Nanobody design against the Hpt domain-containing protein of Vibrio alfacsensis

Target sequence: MSDEGVTKMIKTWIKRLWTTNNVEDRPQANSHKKESDVMESKNDYLINHDTIDQIVKDTSIEILPLLIENYLEEATLRSDNILKALDKQDFETLEFEAHTLGSTSLAMGATGLGLLARKIETACLNGTPTKALEHRMEFQQLAEQSKLAFSKILEQAKTE

Starting nanobody, numbered sequentially along the chain: EVQLQESGGGLVQAGGSLRLSCAASGRTFIILAMGWFRQAPGKEREFVAEIRWPRGRTYYADSVKGRFTISRDNAKNTVYLQMNSLKPEDTAVYYCAAAVFNGRLSIYWGQGTQVTVSS

In silico complex, binder last:
């Protein structure tokens, strides 16, 4: 089995992911510089736009809606689990969920949410996990704010 | 890193059914899609089916449409391939694949599971 054969198959699968999302409803999607329109709606503690720009450079503007949709579903699940773990004082689950949300949020540019998840994780690791409970209200509010900010970027990317 | 664990392969008579499973595990990744590919002896690996996140859209190779169904459970990170009305031509090693984002777009592969359809 050749490396060239596997590489061709991977390129075909990636191309198909992009094509089936955009082909019939996309007459102008590739010809517009939609990234500049998205960048004009900055809120730096909720969204690191340099991270979003780098993702677009590393992939394309056309894959961004797929990434944001998947991130929002993941972040919603992890945030719900974090809130439940805080309410039950289940610090083992809390550490796991906070680590996961922190890492994925920072990778997507959800800086505020990612850093707060890191604080919660750190409290769980440092032998005073009850200090994580102090972040309950702030976390719930920031998770909702972050979700709304990314949803707005997603909606703008779909209409343009 | 992401690891894919396939199961469910085996020997089955033509006309029979088989169900493959694939579980993705690891830390810190966002799944964009999972799918199945197959490779018969002496042939190149070919696409069979895929399912996409978050809404579960599916796509199939023409050769399996109507016979195979890809699905995922409500718990994340596991997909199934229900293979009905199996033919000797479906004999192959079946590979699970996942397209994920973990700071960059990456493709991961399972080690494969043998499916053999006897006439």

All structures and binding outcomes here were computed predictions, not measurements.

Mutant 1. F29L, R52N and R57S were applied to the starting binder, the first reference. In CDR2, R52 had hydrogen-bonded to target T20 and the backbone of R16 and L17, while F29 and R57 only grazed the target. In the model, these changes rendered the binder less sticky. No reliable complex emerged. Asparagine may have been too short to replace arginine's bonds, though its effect was not isolated.

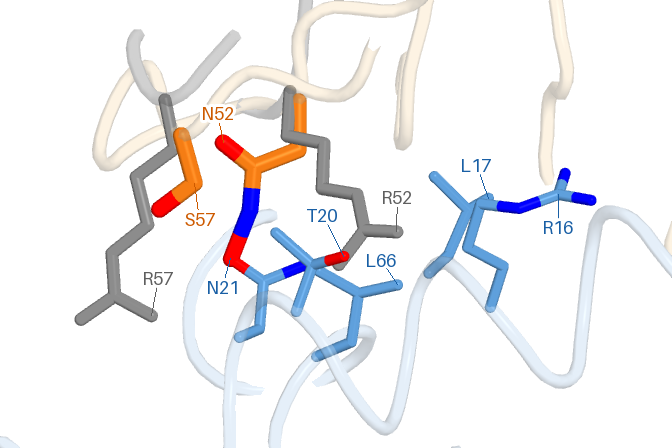
R52N and R57S near target R16, L17, T20 and N21, with old side chains gray, new ones orange and target residues blue. Only one of the repeated predictions is pictured each time, with dashes for its possible hydrogen bonds; the text follows the consensus of the predictions, so the two can differ.

Mutant 2. F29R, I31T and F101K replaced two marginal CDR1 residues and a CDR3 ring that lay against target I55, L67, A107 and M108. Together they appeared to disfavor predicted binding. The binder's placement was uncertain, plausibly because a charged lysine suited that nonpolar patch poorly.

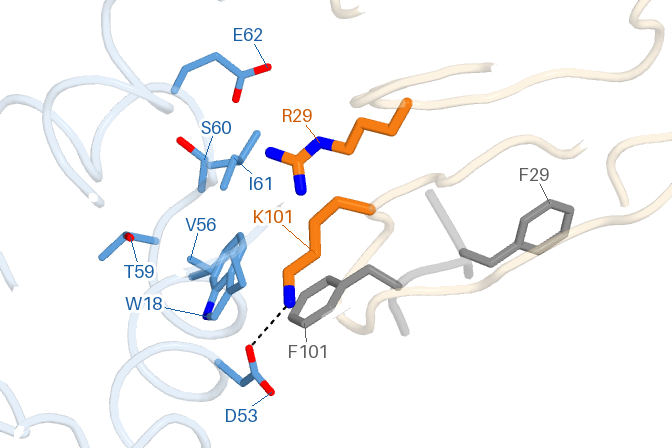
F101K and F29R, with target W18, D53, V56 and T59 to E62.

Mutant 3. E50R, Y59F and F101I altered that ring again, along with two CDR2 residues. E50 had formed a hydrogen bond with target W13 and a salt bridge with R16, which binder Y59 brushed. The mutant was predicted to bind far worse than the reference. No dependable pose was found. Arginine at 50 would have set like charges together, possibly compounding the loss of the ring.

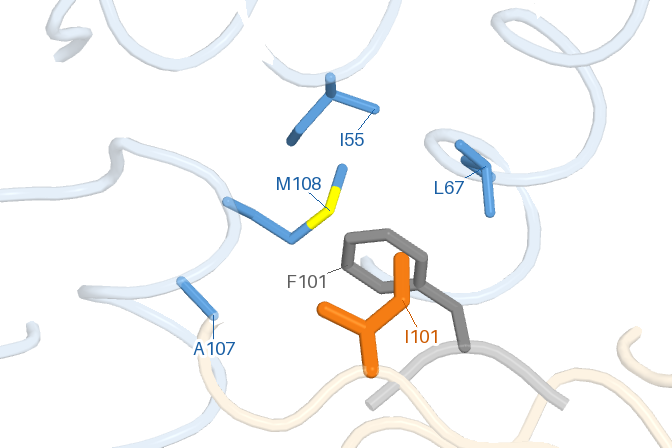
F101I beside target I55, L67, A107 and M108.

Mutant 4. L32S, A97G and A98I changed a CDR1 leucine resting on target L66, L67 and N70, and two CDR3 alanines, A97 against target W13 and A98 at its fringe. They were expected to make the binder bind worse. The complex was poorly defined, perhaps because serine and glycine removed nonpolar surface at two sites.

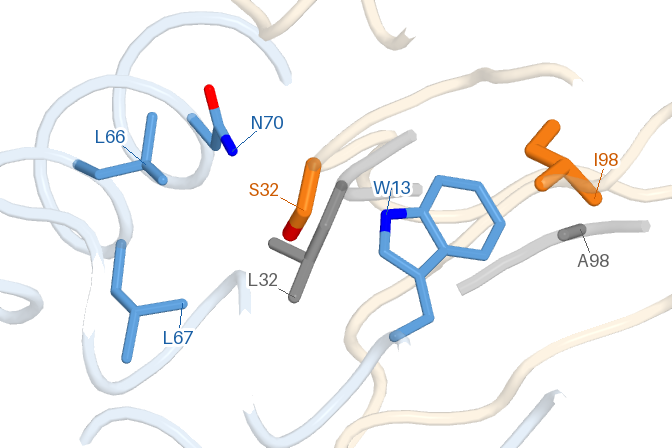
L32S and A98I with target W13, L66, L67 and N70.

Mutant 5. F29L, I30T and I31L all fell in CDR1. I30 had nestled against target N70, Y71 and M108, while its neighbors made only glancing contact. The prediction was a loss in affinity relative to the reference. The binder found no convincing position; the more polar threonine may have covered I30's site less well.

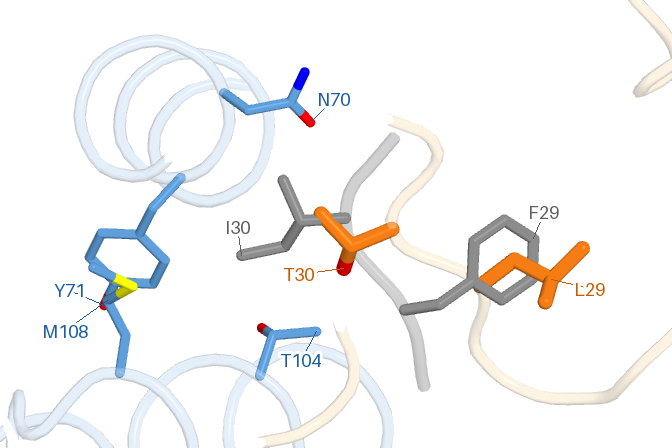
I30T and F29L with target N70, Y71, T104 and M108.

Mutant 6. P54V replaced a CDR2 proline that sat against target E69 and E73. The predicted effect on affinity was beneficial. Valine met target N70 and E73, and its branched side chain or freer backbone may have fitted the helix better. This mutant became the reference.

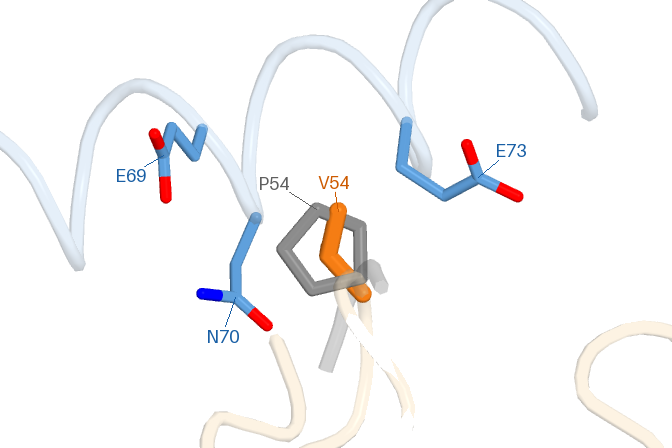
P54V beside target E69, N70 and E73.

Mutant 7. Y59W, A99L and L105I were combined. Y59 had leaned on target T20, while in CDR3, A99 lay against target W13 and L105 skimmed I14 and T59. The changes rendered the modelled binder stickier. W59 stayed on T20, L99 reached target I10 as well as W13, and I105 settled against target T59 and I63. Fuller nonpolar packing probably outweighed losses that included binder R27's salt bridge to target E95. All three changes entered the reference.

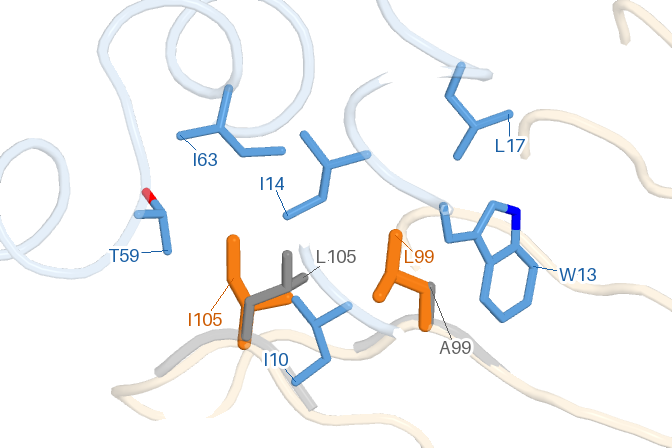
L105I and A99L among target I10, W13, I14, L17, T59 and I63.

Mutant 8. A33G, G103S and I105L were tested next. In CDR1, A33 had contacted target W13 and L17. In CDR3, G103 had grazed target A107, and I105 had rested on T59 and I63. The set appeared to disfavor predicted binding strongly. G33 and L105 kept only faint contact, and binder S103 had no lasting partner. Losing alanine's methyl group and isoleucine's shape likely loosened the fit.

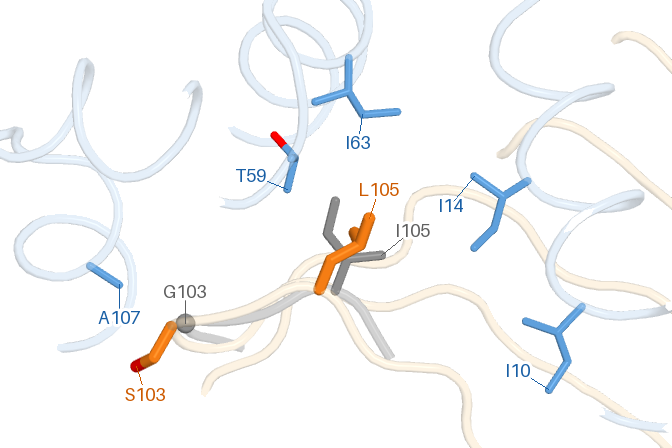
I105L and G103S with target I10, I14, T59, I63 and A107.

Mutant 9. W59I removed the CDR2 ring that lay on target T20. The mutant was predicted to bind about as well as the reference, which stayed unchanged. Isoleucine contacted target R16 and L17 instead, apparently an even trade.

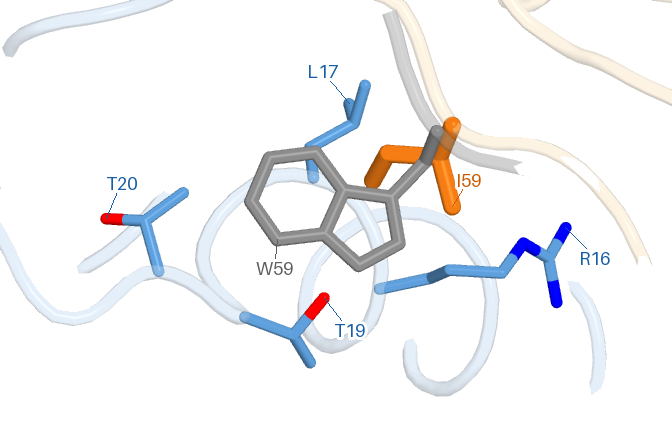
W59I beside target R16, L17, T19 and T20.

Mutant 10. T28V, G103T and S106N changed a CDR1 threonine lying on target S103 and two CDR3 residues that brushed target A107 and I10. They were expected to make the binder bind far worse. V28 kept its contact, but neither new CDR3 residue held one, and binder R52 lost a salt bridge it had acquired with target E69. As in mutant 8, replacing G103 may have strained the loop, though neither mutant isolated this.

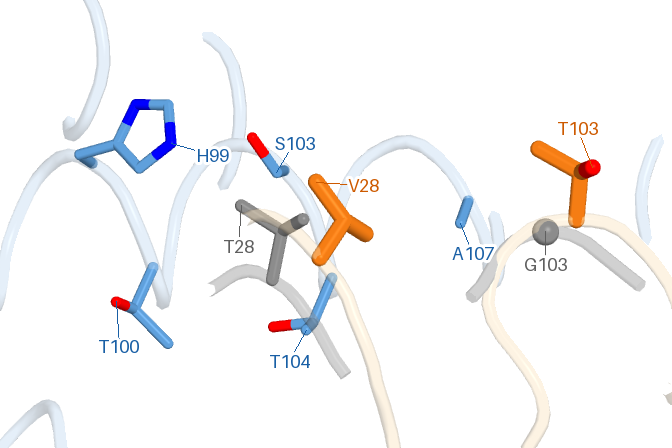
T28V and G103T with target H99, T100, S103, T104 and A107.

Mutant 11. W59E, R104V and I107V were made together. W59 had touched target T20. In CDR3, R104 had no stable partner, and I107 lay against target M9, I10 and W13. The model indicated rough parity in affinity, so the reference was retained. E59 made only weak contact, V104 remained unengaged, and V107 kept I10 and W13 but not M9. These positions seemed to have some latitude.

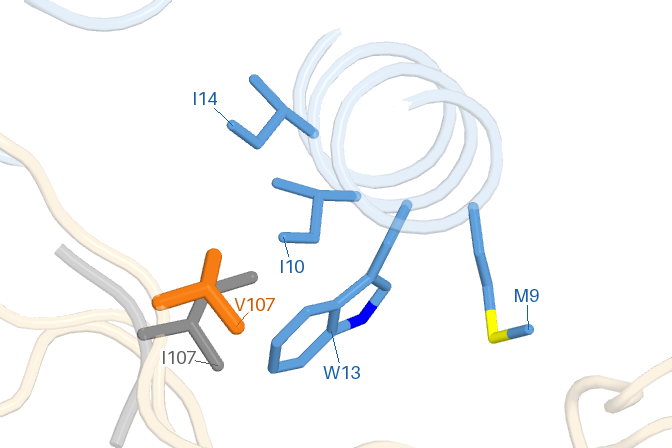
I107V beside target M9, I10, W13 and I14.

Mutant 12. T28E, R57S and W59I replaced residues that had, respectively, rested on target S103, grazed N21 and covered T20. The predicted effect on affinity was beneficial. E28 kept S103 and added a hydrogen bond to target H99, S57 remained peripheral, and I59 spanned target R16, L17 and T20. Since W59I alone had been neutral, glutamate's reach to the histidine was a plausible explanation, though unproven. This mutant became the reference.

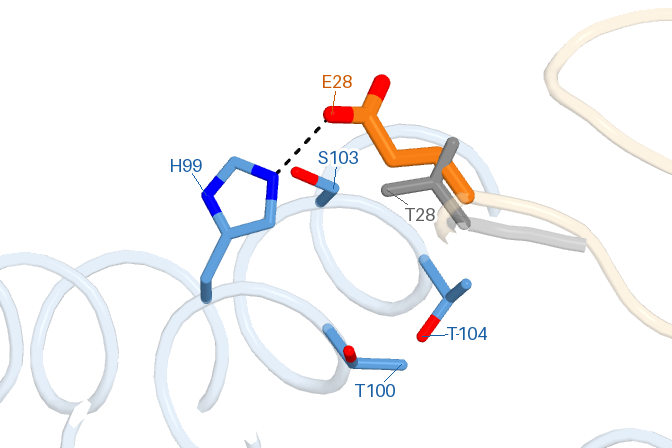
T28E with target H99, T100, S103 and T104.

Mutant 13. R27Q, I59F and L99I touched every loop. R27 had lain along target F96 and H99, I59 on R16, L17 and T20, and L99 on I10 and W13. The changes rendered the modelled binder much less sticky. Q27 kept its partners, but F59 retained only R16, and I99 traded I10 for L17. Binder A33 also lost target W13, suggesting that the new shapes disturbed packing around the tryptophan.

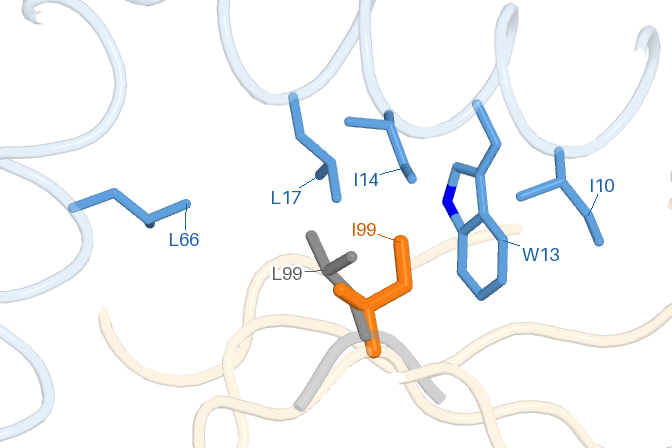
L99I among target I10, W13, I14, L17 and L66.

Mutant 14. F101I changed only the CDR3 ring that bridged target I55, L67, A107 and M108. Taken on its own, it appeared to disfavor predicted binding sharply. Isoleucine reached just I55, and binder R27 and E28 lost their contact and hydrogen bond, respectively, with target H99. Hydrophobicity alone was evidently insufficient, and the patch probably needed the ring's breadth.

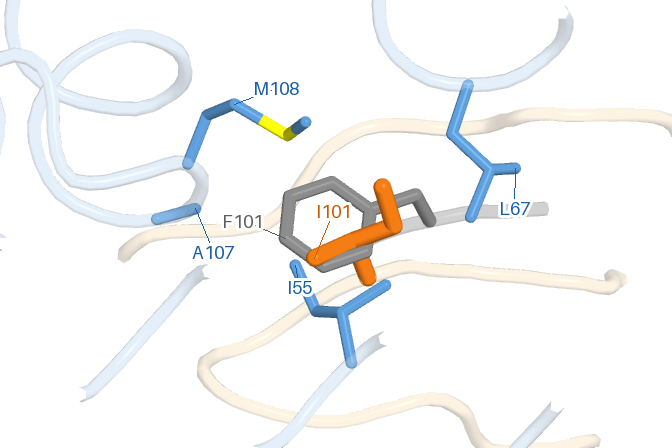
F101I with target I55, L67, A107 and M108.

Mutant 15. L32R, R55W and I59L were combined. L32 had rested on target L66, L67 and N70, and I59 on R16, L17 and T20. In CDR2, R55 had formed salt bridges with target D25 and E69, despite the nearby positive K158. The mutant was predicted to bind far worse than the reference. No trustworthy complex resulted. Placing a charge against leucines and removing the salt bridges could both have contributed.

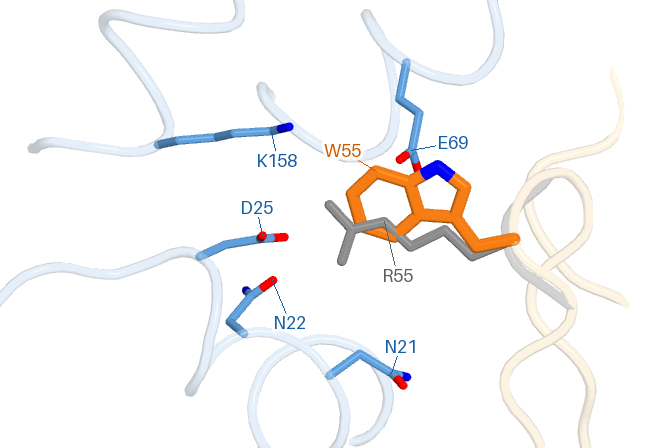
R55W laid onto the earlier design's pose, near target N21, N22, D25, E69 and K158.

Mutant 16. I31L, A97V and I107L changed residues that had, respectively, skimmed target N70, abutted W13 and contacted M9, I10 and W13. They were expected to make the binder bind worse. The binder shifted position: L31 stayed marginal, V97 lost steady contact, and L107 moved to target W13 and I14. The salt bridges from binder R52 to target E69 and from binder R55 to target D25 also disappeared. Crowding beside W13 may have caused the shift.

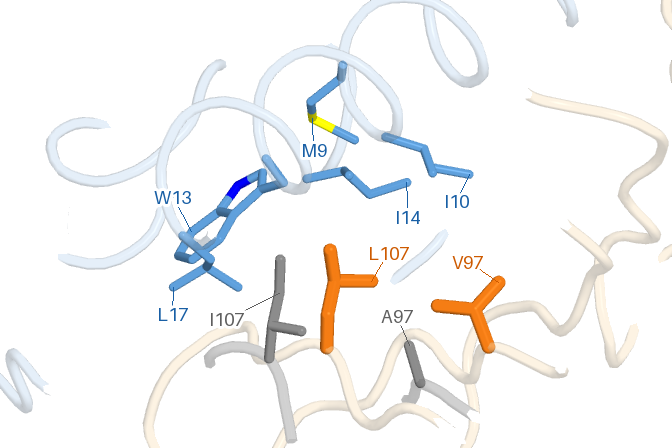
I107L and A97V with target M9, I10, W13, I14 and L17.

The best design was mutant 12, which carried T28E, P54V, R57S, Y59I, A99L and L105I relative to the start. It had a confidently modelled interface and was predicted to bind far better than the starting nanobody.

Final sequence: EVQLQESGGGLVQAGGSLRLSCAASGREFIILAMGWFRQAPGKEREFVAEIRWVRGSTIYADSVKGRFTISRDNAKNTVYLQMNSLKPEDTAVYYCAALVFNGRISIYWGQGTQVTVSS

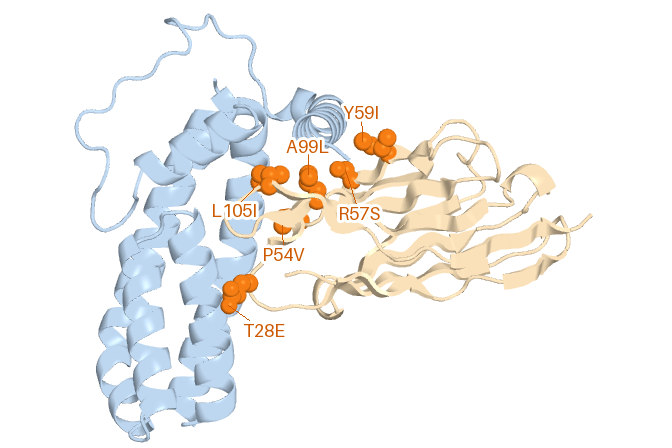
The final complex, with the target pale blue, the binder pale orange and side chains that differ from the start shown as orange spheres.

Overall, the predictions favored well-fitted nonpolar side chains over two target regions. Around target M9, I10 and W13, these were small alanines at binder 33 and 97, leucine at 99, isoleucine or valine at 107 and the framework W109. Across target I55, I63, L66, L67, Y71 and M108 and their neighbors, they were binder I30, L32, I105 and F101, the ring having the most direct support. Valine at binder 54 was favored over proline beside target N70 and E73.

The favored polar contacts paired binder E50 with target W13 and R16, binder E28 with target H99, and binder R52 and R55 with the acidic E69, R55 also reaching D25. Binder position 59 accepted quite different side chains. The predictions argued against shrinking F101 and, on the weaker evidence of combined changes, against polar or charged residues at binder 30, 32 and 101, reversing the charge at 50, removing the arginines at 52 and 55, resizing the alanines beside target W13, or replacing G103.